Ranking minibinder variants against a PBS lyase HEAT domain protein

Our target is a PBS lyase HEAT domain protein repeat-containing protein from Methanomicrobiales, or possibly one domain of it.

Here is the target sequence: MATLDDIDTLRDDRDIDGLIRALDDTDEHVRAQAALSLGTIADPKAREPLDRMRNEDPSPSAREAAGTAYKWLVGRLQEVEVSRRPGTPPNR

And here is the starting binder: KSIKEWVKIAEERGDLFLADHLDHMASVVEILERAKKGEISKVWHKLYLEFFKDLYEYIKEYAGDEDEELLEDIEEALEEFEDVN

Predicted structure:
Amino acid sequence: MATLDDIDTLRDDRDIDGLIRALDDTDEHVRAQAALSLGTIADPKAREPLDRMRNEDPSPSAREAAGTAYKWLVGRLQEVEVSRRPGTPPNR
Amino acid sequence: KSIKEWVKIAEERGDLFLADHLDHMASVVEILERAKKGEISKVWHKLYLEFFKDLYEYIKEYAGDEDEELLEDIEEALEEFEDVN
Repeated sequence: MATLDDIDTLRDDRDIDGLIRALDDTDEHVRAQAALSLGTIADPKAREPLDRMRNEDPSPSAREAAGTAYKWLVGRLQEVEVSRRPGTPPNR
Repeated sequence: KSIKEWVKIAEERGDLFLADHLDHMASVVEILERAKKGEISKVWHKLYLEFFKDLYEYIKEYAGDEDEELLEDIEEALEEFEDVN
């Protein structure tokens, strides 16, 4: 069982495996903070755990947090194809 | 302007990367608006506010000179949400 301060430490250390383990904590706020932290880091390892949490977590509020994090993470993972401003003509 | 309005502006400019990311920020704004109505606890409010700040930092790194008004509007929204309790 982790505290919210423990999650802040995991996030600052970018401990992806630790954050994924915290998605199984008994406290819905700990699970949600871990989910949002994984969304911010946007490591591909978190995609499947967040997708599962947003569909299956017993807490409606935790599901909402996981969904929010998941959507941001997926957008970040796809940015390679849209990293340039597509409305700006190439300088060539 | 609201973040939802900026999504449409980014789409009209053809900046689909910005439009997509602003759309996700707009979803977080809807959650934070519930905090202003007292519909979510202080713990949830704090978690989403910190997430919103992280999203804003990412947008600032993407932003160019043409996005100055956008950034000002995001900062105004952030100030409003920081004052909620």

Every structure and binding outcome we discuss is a computational prediction rather than a measurement.

We begin with the mutation Y48R. Tyr48, on the binder's third helix, rests against the target's Leu36 and Ala65 and hydrogen-bonds to the backbone of Ala65. The sequence containing Y48R is predicted to bind the target more loosely, so the starting design remains the running best. Arginine still touches Ala65, and it finds a salt bridge to target Glu64 and a hydrogen bond to the backbone of Ser61. Binder His21 also gains a hydrogen bond to target Glu79. But the Leu36 contact goes and the binder shifts, which suggests that new polar links cannot replace a ring seated on this nonpolar patch.

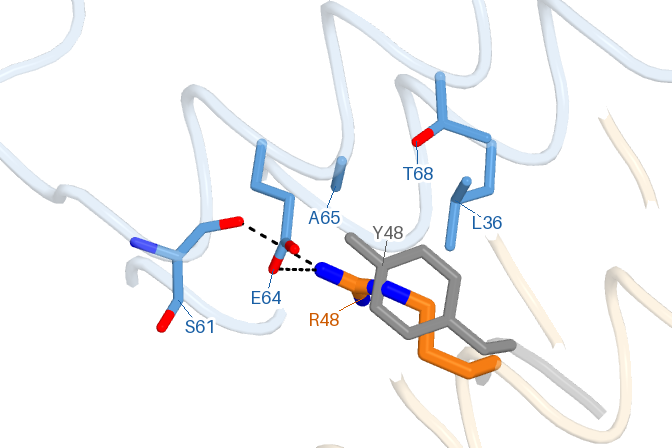
Y48R is shown with the old side chain in gray, the new one in orange, and target Leu36, Ser61, Glu64 and Ala65 in blue. Throughout, dashed lines are the polar contacts of just the one model drawn; some don't hold up in repeat predictions, and the text doesn't count them.

One helical turn away, we have W44R. The binder's Trp44 lies against target Glu28, His29, Ala32 and Ser61, with a hydrogen bond to His29. The predicted effect of W44R is that binding gets far weaker, and tryptophan stays. Arginine hydrogen-bonds to His29 and Ser61, but the ring's packing is gone, and neighboring binder Val43 loses touch with His29. This site probably needs a broad, flat surface that a slender, charged chain cannot supply.

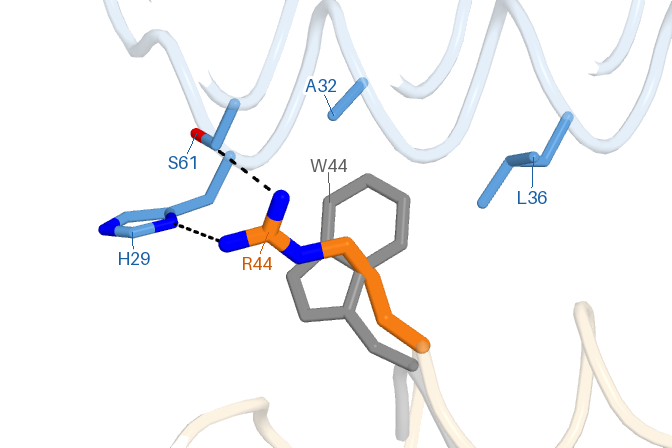
W44R appears beside target His29, Ala32, Leu36 and Ser61, with the old binder overlaid on the new pose.

Now take H24V, on the binder's second helix, where His24 sits against target Lys71 and Trp72. It would seem from the modelling that H24V leaves affinity for the target higher, and this becomes the running best. Valine keeps both partners. Nearby, binder Phe17 reaches target Gln78, and binder His21 meets Arg76 and hydrogen-bonds to Glu79, although binder Phe51 loses Trp72. A compact nonpolar group may fit better against the tryptophan ring and the lysine's carbon chain, letting the rest of the helix settle in.

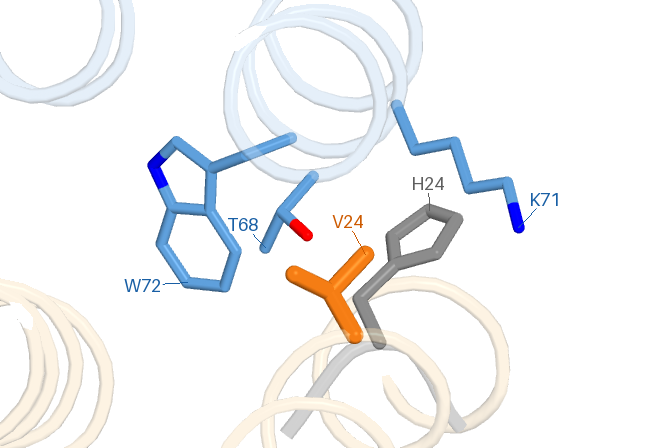
Here is H24V next to target Thr68, Lys71 and Trp72.

With Val24 in place, we turn to V43S. The binder's Val43, on the third helix, leans on target His29. The sequence containing V43S is expected to bind more loosely, so we keep valine. Serine trades that packing for a hydrogen bond to His29. Farther off, the contacts that binder Phe17 and His21 have just gained disappear, and His21 touches target Gly75. The likely lesson is that covering the histidine ring is worth more here than hydrogen-bonding to it.

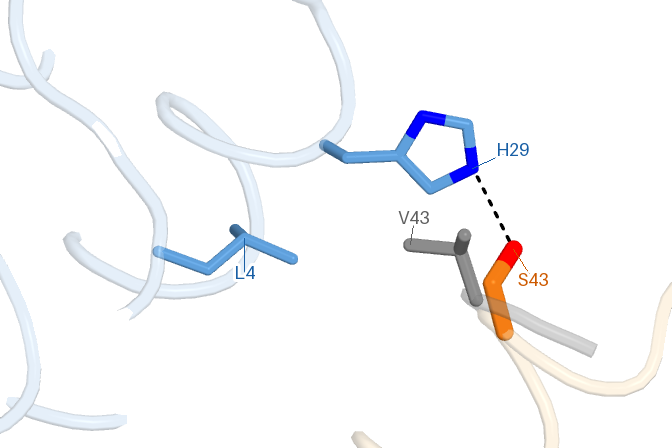
V43S is drawn with target Leu4 and His29.

The next trial is F51R. Phe51, in the middle of the binder's third helix, contacts target Leu36 and Thr68. The computed effect is that binding gets much weaker, and the running best stands. Arginine touches target Leu36 and Trp72 and hydrogen-bonds to Thr40. New polar links form elsewhere, including salt bridges from binder Asp15 and Asp23 to target Arg92 and Lys71, respectively. Yet binder Phe17 leaves target Gln78 and Val82, and binder Tyr58 loses its hydrogen bond to Glu79. Putting a charge among nonpolar side chains presumably costs more than the new links repay.

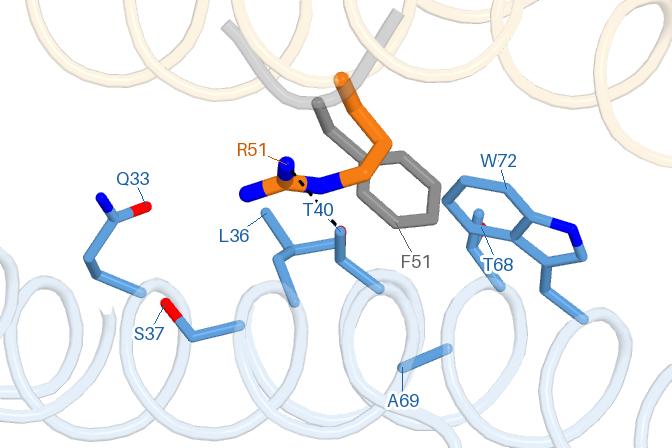
F51R is shown among target Gln33, Leu36, Thr40, Thr68 and Trp72.

Farther along that helix comes Y62R. In the running best, binder Tyr62 rests on target Glu79. It would seem that Y62R leaves predicted affinity higher, so we carry H24V+Y62R forward. Arg62 itself has no lasting contact with the target. Elsewhere on its helix, however, Phe51 regains target Trp72, while Asp54 and Tyr58 gain hydrogen bonds to target Thr40 and Arg76, respectively. The benefit may therefore be indirect, with a flexible, water-friendly residue at the edge allowing the helix to sit better.

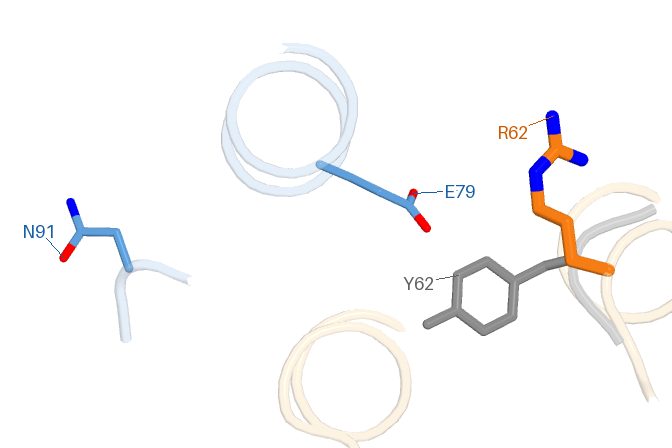
Y62R appears with target Glu79 and Asn91.

Consider D65E, in a binder loop, where Asp65 has no regular partner on the target. The sequence containing D65E is predicted to bind with about the same tightness, and it is not carried forward. Glutamate finds no partner either, as we might expect from slightly lengthening an acid that lies outside the interface.

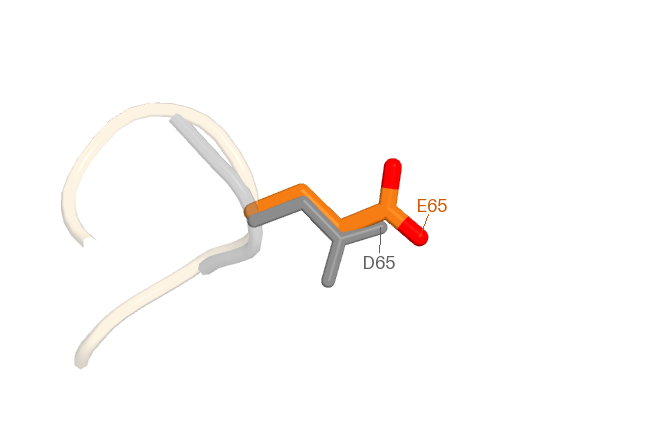
D65E is shown with no target residue close enough to draw.

E11R takes us to the binder's first helix, where Glu11 makes no sustained target contact. The expected effect is that binding gets neither stronger nor weaker, so Glu11 remains. Arginine does not engage the target either. Binder Leu16 picks up a contact with target Asn91, apparently to little effect.

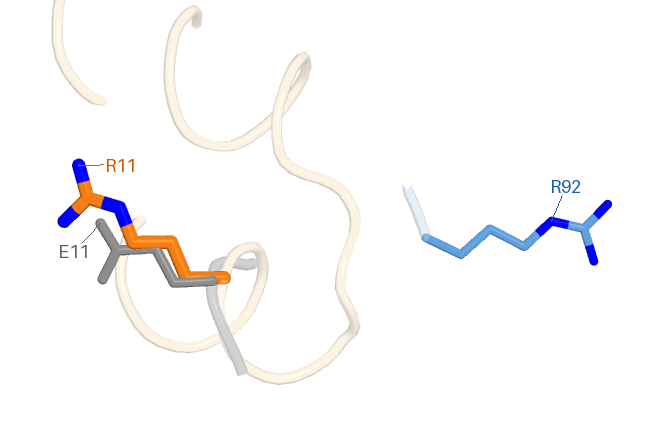
Here is E11R with target Arg92.

E11K replaces that same unengaged binder glutamate with lysine. It would seem that E11K leaves modelled affinity about where it was, and the running best is unchanged. Lysine also forms no persistent contact. Taken together, these charge reversals suggest that the target is largely indifferent to the charge here.

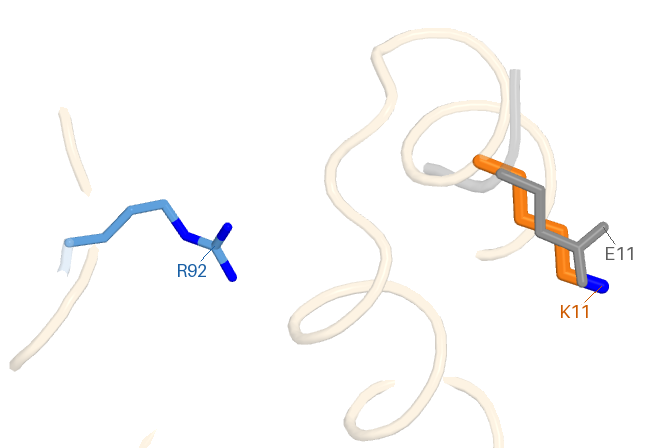
E11K is drawn alongside target Arg92.

Back on the second helix, we try D20L. The binder's Asp20 only grazes target Asn91. The sequence containing D20L is predicted to bind more tightly, making H24V+Y62R+D20L the running best. Leucine settles against target Gly75. Glycine has no side chain, so it leaves an open patch on its helix that leucine can plausibly cover better than a short, charged aspartate. Around it, binder Asp23 gains a salt bridge to target Lys71, binder Asp54 meets target Trp72, and binder His21 switches from packing against Trp72 to hydrogen-bonding with it.

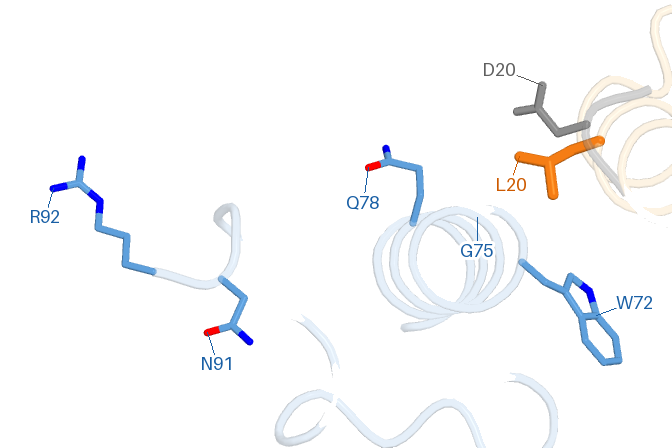
D20L is shown with target Trp72, Gly75, Gln78 and Asn91.

On this new background we revisit D65E, with the binder's loop residue Asp65 still clear of the target. The predicted effect is that binding gets neither stronger nor weaker, and aspartate stays. Glu65 again has no partner. Binder Glu50 moves away from target Asp8 and Arg11, shedding both a repulsion and a salt bridge, which may roughly cancel.

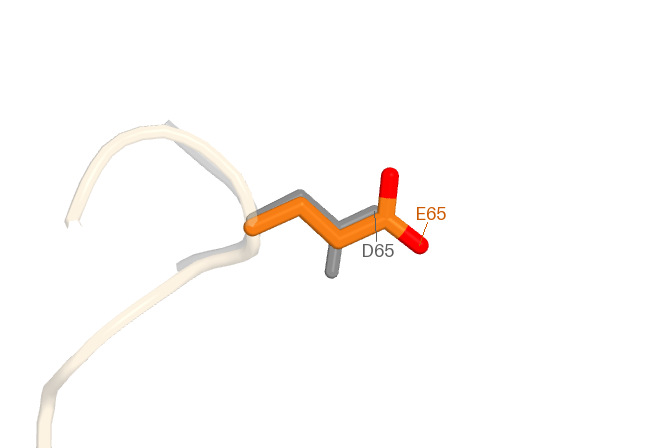
D65E appears without target residues, since none is near enough to draw.

Now for F51T. At this point the binder's Phe51 lies against target Leu36, Thr68 and Trp72. It would seem that F51T leaves computed affinity lower, so we retain phenylalanine. Threonine only brushes Leu36, and binder Glu50 loses its salt bridge to target Arg11. A small side chain probably leaves this space underfilled. The penalty is milder than with arginine, which fits the idea that a buried charge adds a cost beyond losing the ring.

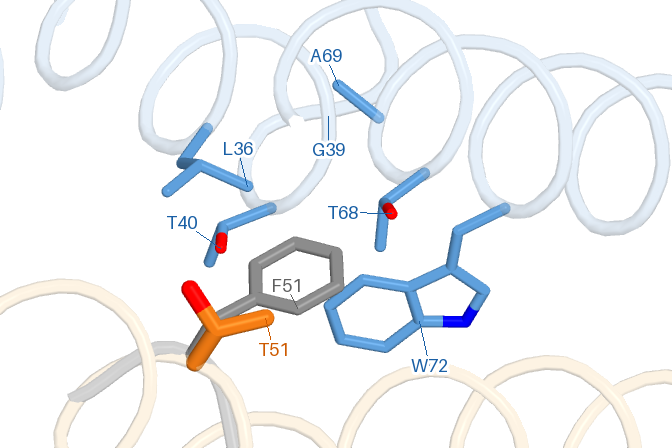
Here is F51T amid target Leu36, Thr40, Thr68 and Trp72.

With V43I we return to the binder valine that leans on target His29. The sequence containing V43I is expected to bind about as tightly as the running best, which keeps valine. Isoleucine holds the His29 contact, and binder Phe17 additionally touches target Asn91. Set beside the serine trial, this suggests that nonpolar character matters here, while an extra carbon adds little.

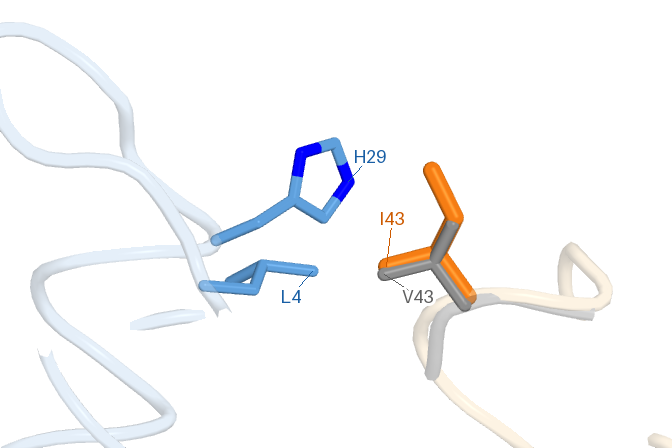
V43I is pictured beside target Leu4 and His29.

Next is W44F, at the binder tryptophan that covers target Glu28, His29, Ala32 and Ser61 and hydrogen-bonds to His29. The modelled effect is that binding gets neither stronger nor weaker, so Trp44 stays. Phenylalanine gives up Glu28 and the hydrogen bond but preserves the other packing, and binder Leu47 gains a contact with Ala32. Recall that arginine keeps a hydrogen bond, loses the packing and fares far worse. The aromatic surface therefore looks like the part that counts.

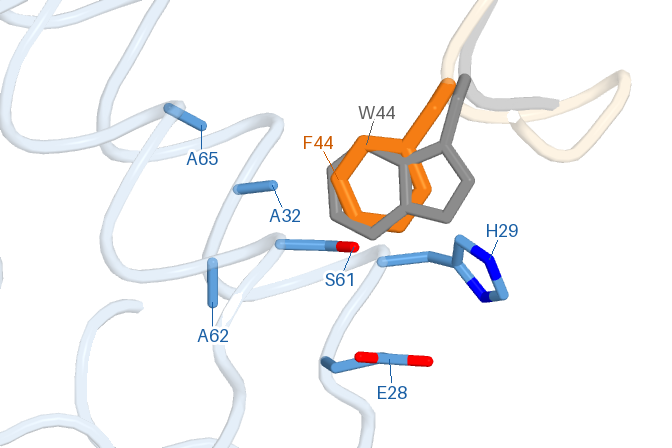
W44F is shown with target Glu28, His29, Ala32 and Ser61.

E50D shortens an acid on the binder's third helix. Glu50 forms a salt bridge with target Arg11 but also lies near the negative charge of target Asp8. It would seem that E50D leaves predicted affinity essentially where it was, and we stay with glutamate. Aspartate engages neither residue consistently. Perhaps attraction and repulsion offset each other, or perhaps both are weak to begin with.

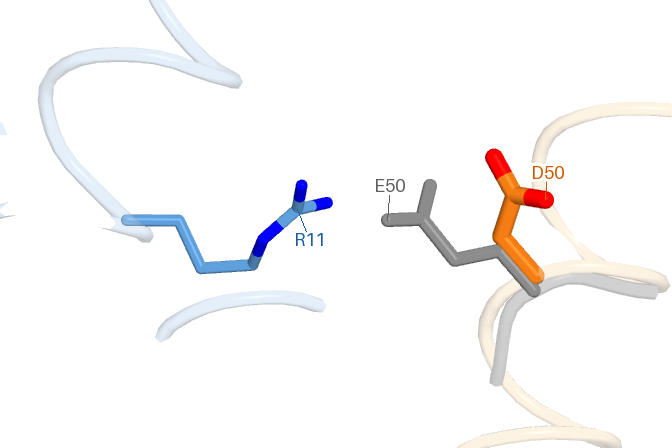
E50D is drawn with target Arg11.

On the same helix we try L55V, where binder Leu55 touches target Trp72. The sequence containing L55V is computed to bind with much the same tightness, so leucine remains. Valine still reaches Trp72, and binder Phe17 adds a contact with target Asn91. The smaller side chain appears to cover enough of the ring.

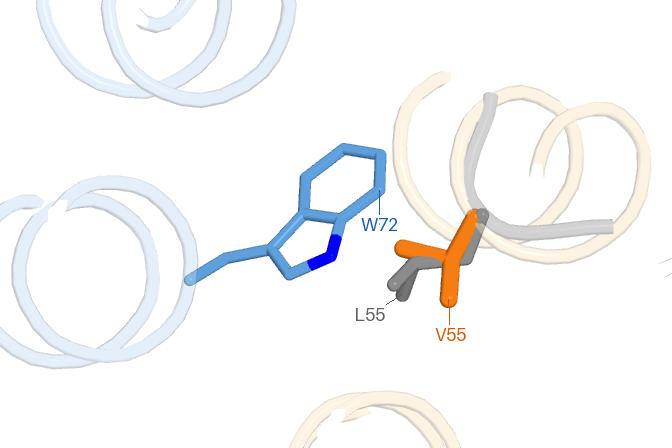
Here is L55V beside target Trp72.

Next door is D54A. The binder's Asp54 hydrogen-bonds to target Thr40 and sits against both Thr40 and Trp72. The expected effect is that binding gets neither stronger nor weaker, and the running best holds. Alanine cannot make that hydrogen bond, yet it touches both residues. The bond may bring little net gain, since aspartate has to give up water to form it.

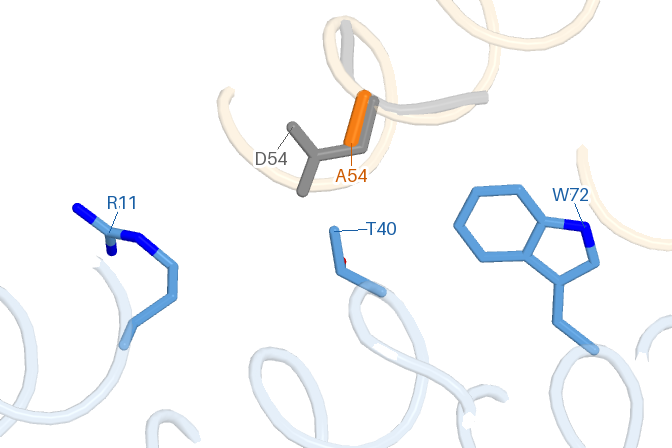
D54A appears with target Arg11, Thr40 and Trp72.

L55Q puts a polar side chain where binder Leu55 meets target Trp72. It would seem that L55Q leaves modelled affinity about where it was, and we do not carry it forward. Glutamine also lies against Trp72. Binder His21 trades its hydrogen bond to Trp72 for packing against that residue and Gly75, and binder Phe51 reaches target Gly39. Meanwhile, binder Asp23 loses its salt bridge and Asp54 loses Trp72. With valine and glutamine both tolerated, position 55 seems undemanding about what touches the ring.

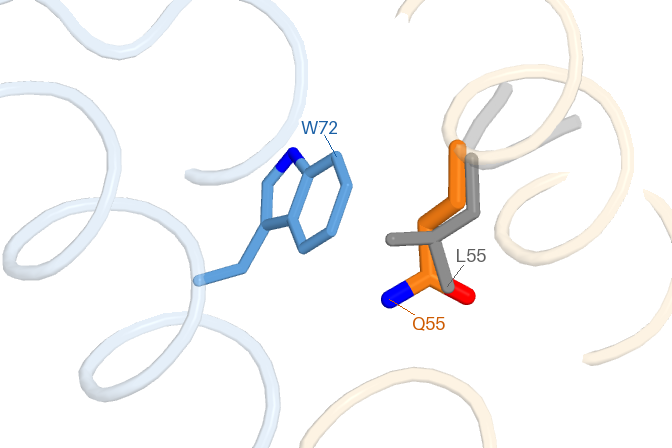
L55Q is pictured with target Trp72.

Now consider L47S. Leu47, on the binder's third helix, rests against target Gln33. The sequence containing L47S is predicted to bind more loosely, so leucine stays. Serine hydrogen-bonds to Gln33 but loses the packing. As at binder position 43, a polar target residue seems better served by nonpolar cover than by a small hydrogen-bonding partner.

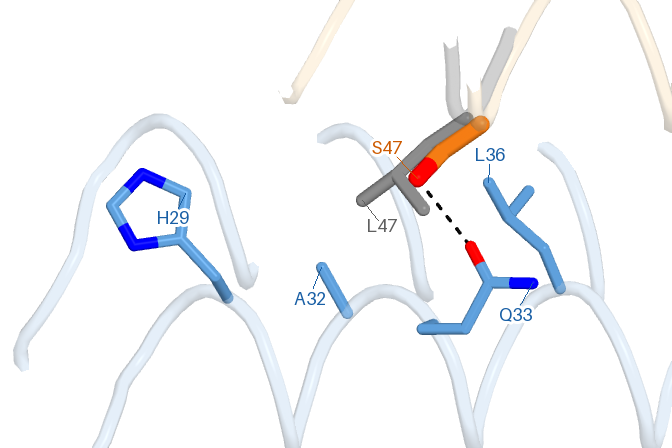
L47S is shown near target His29, Ala32, Gln33 and Leu36.

That leaves H24V+Y62R+D20L as the best design overall. It ranks far above the start in predicted binding, and its interface is modelled with confidence.

Here is its sequence: KSIKEWVKIAEERGDLFLALHLDVMASVVEILERAKKGEISKVWHKLYLEFFKDLYEYIKERAGDEDEELLEDIEEALEEFEDVN

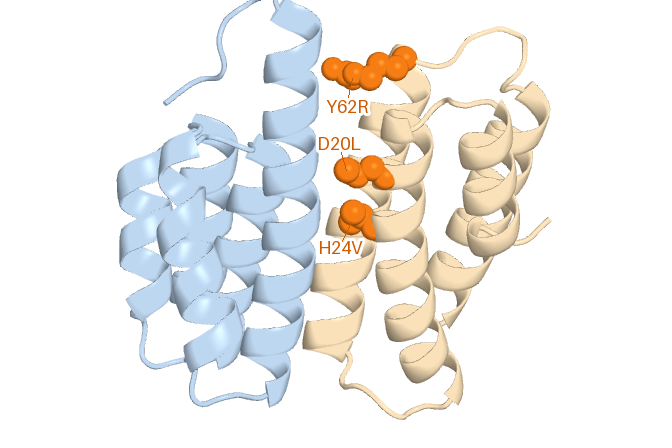
The whole complex is shown with the target in pale blue, the binder in pale orange, and the side chains changed by H24V+Y62R+D20L as orange spheres.

So what does this target want from a binder? The predictions favor a stripe of aromatic and nonpolar side chains along the binder's third helix. That means tryptophan or phenylalanine at 44, against target His29, Ala32 and Ser61; tyrosine at 48, over Leu36 and Ala65; and phenylalanine at 51, among Leu36, Thr68 and Trp72. Beside these rings, they favor valine or isoleucine at 43 and leucine at 47, covering target His29 and Gln33.

On the binder's second helix, the predictions favor leucine at 20 over target Gly75 and valine at 24 against Lys71 and Trp72. At binder position 62 they prefer arginine to tyrosine, apparently for indirect reasons. Binder Phe17, His21, Asp23, Ile31, Arg34 and Tyr58 also contact the target, but no trial tests them. Binder positions 11, 50, 54, 55 and 65 tolerate the substitutions we have seen.

What the predictions tell us to avoid is arginine in place of the rings at 44, 48 and 51, and small polar residues at 43, 47 and 51. At those positions, keep the packing, because none of the hydrogen bonds or salt bridges offered in exchange is predicted to make up for it.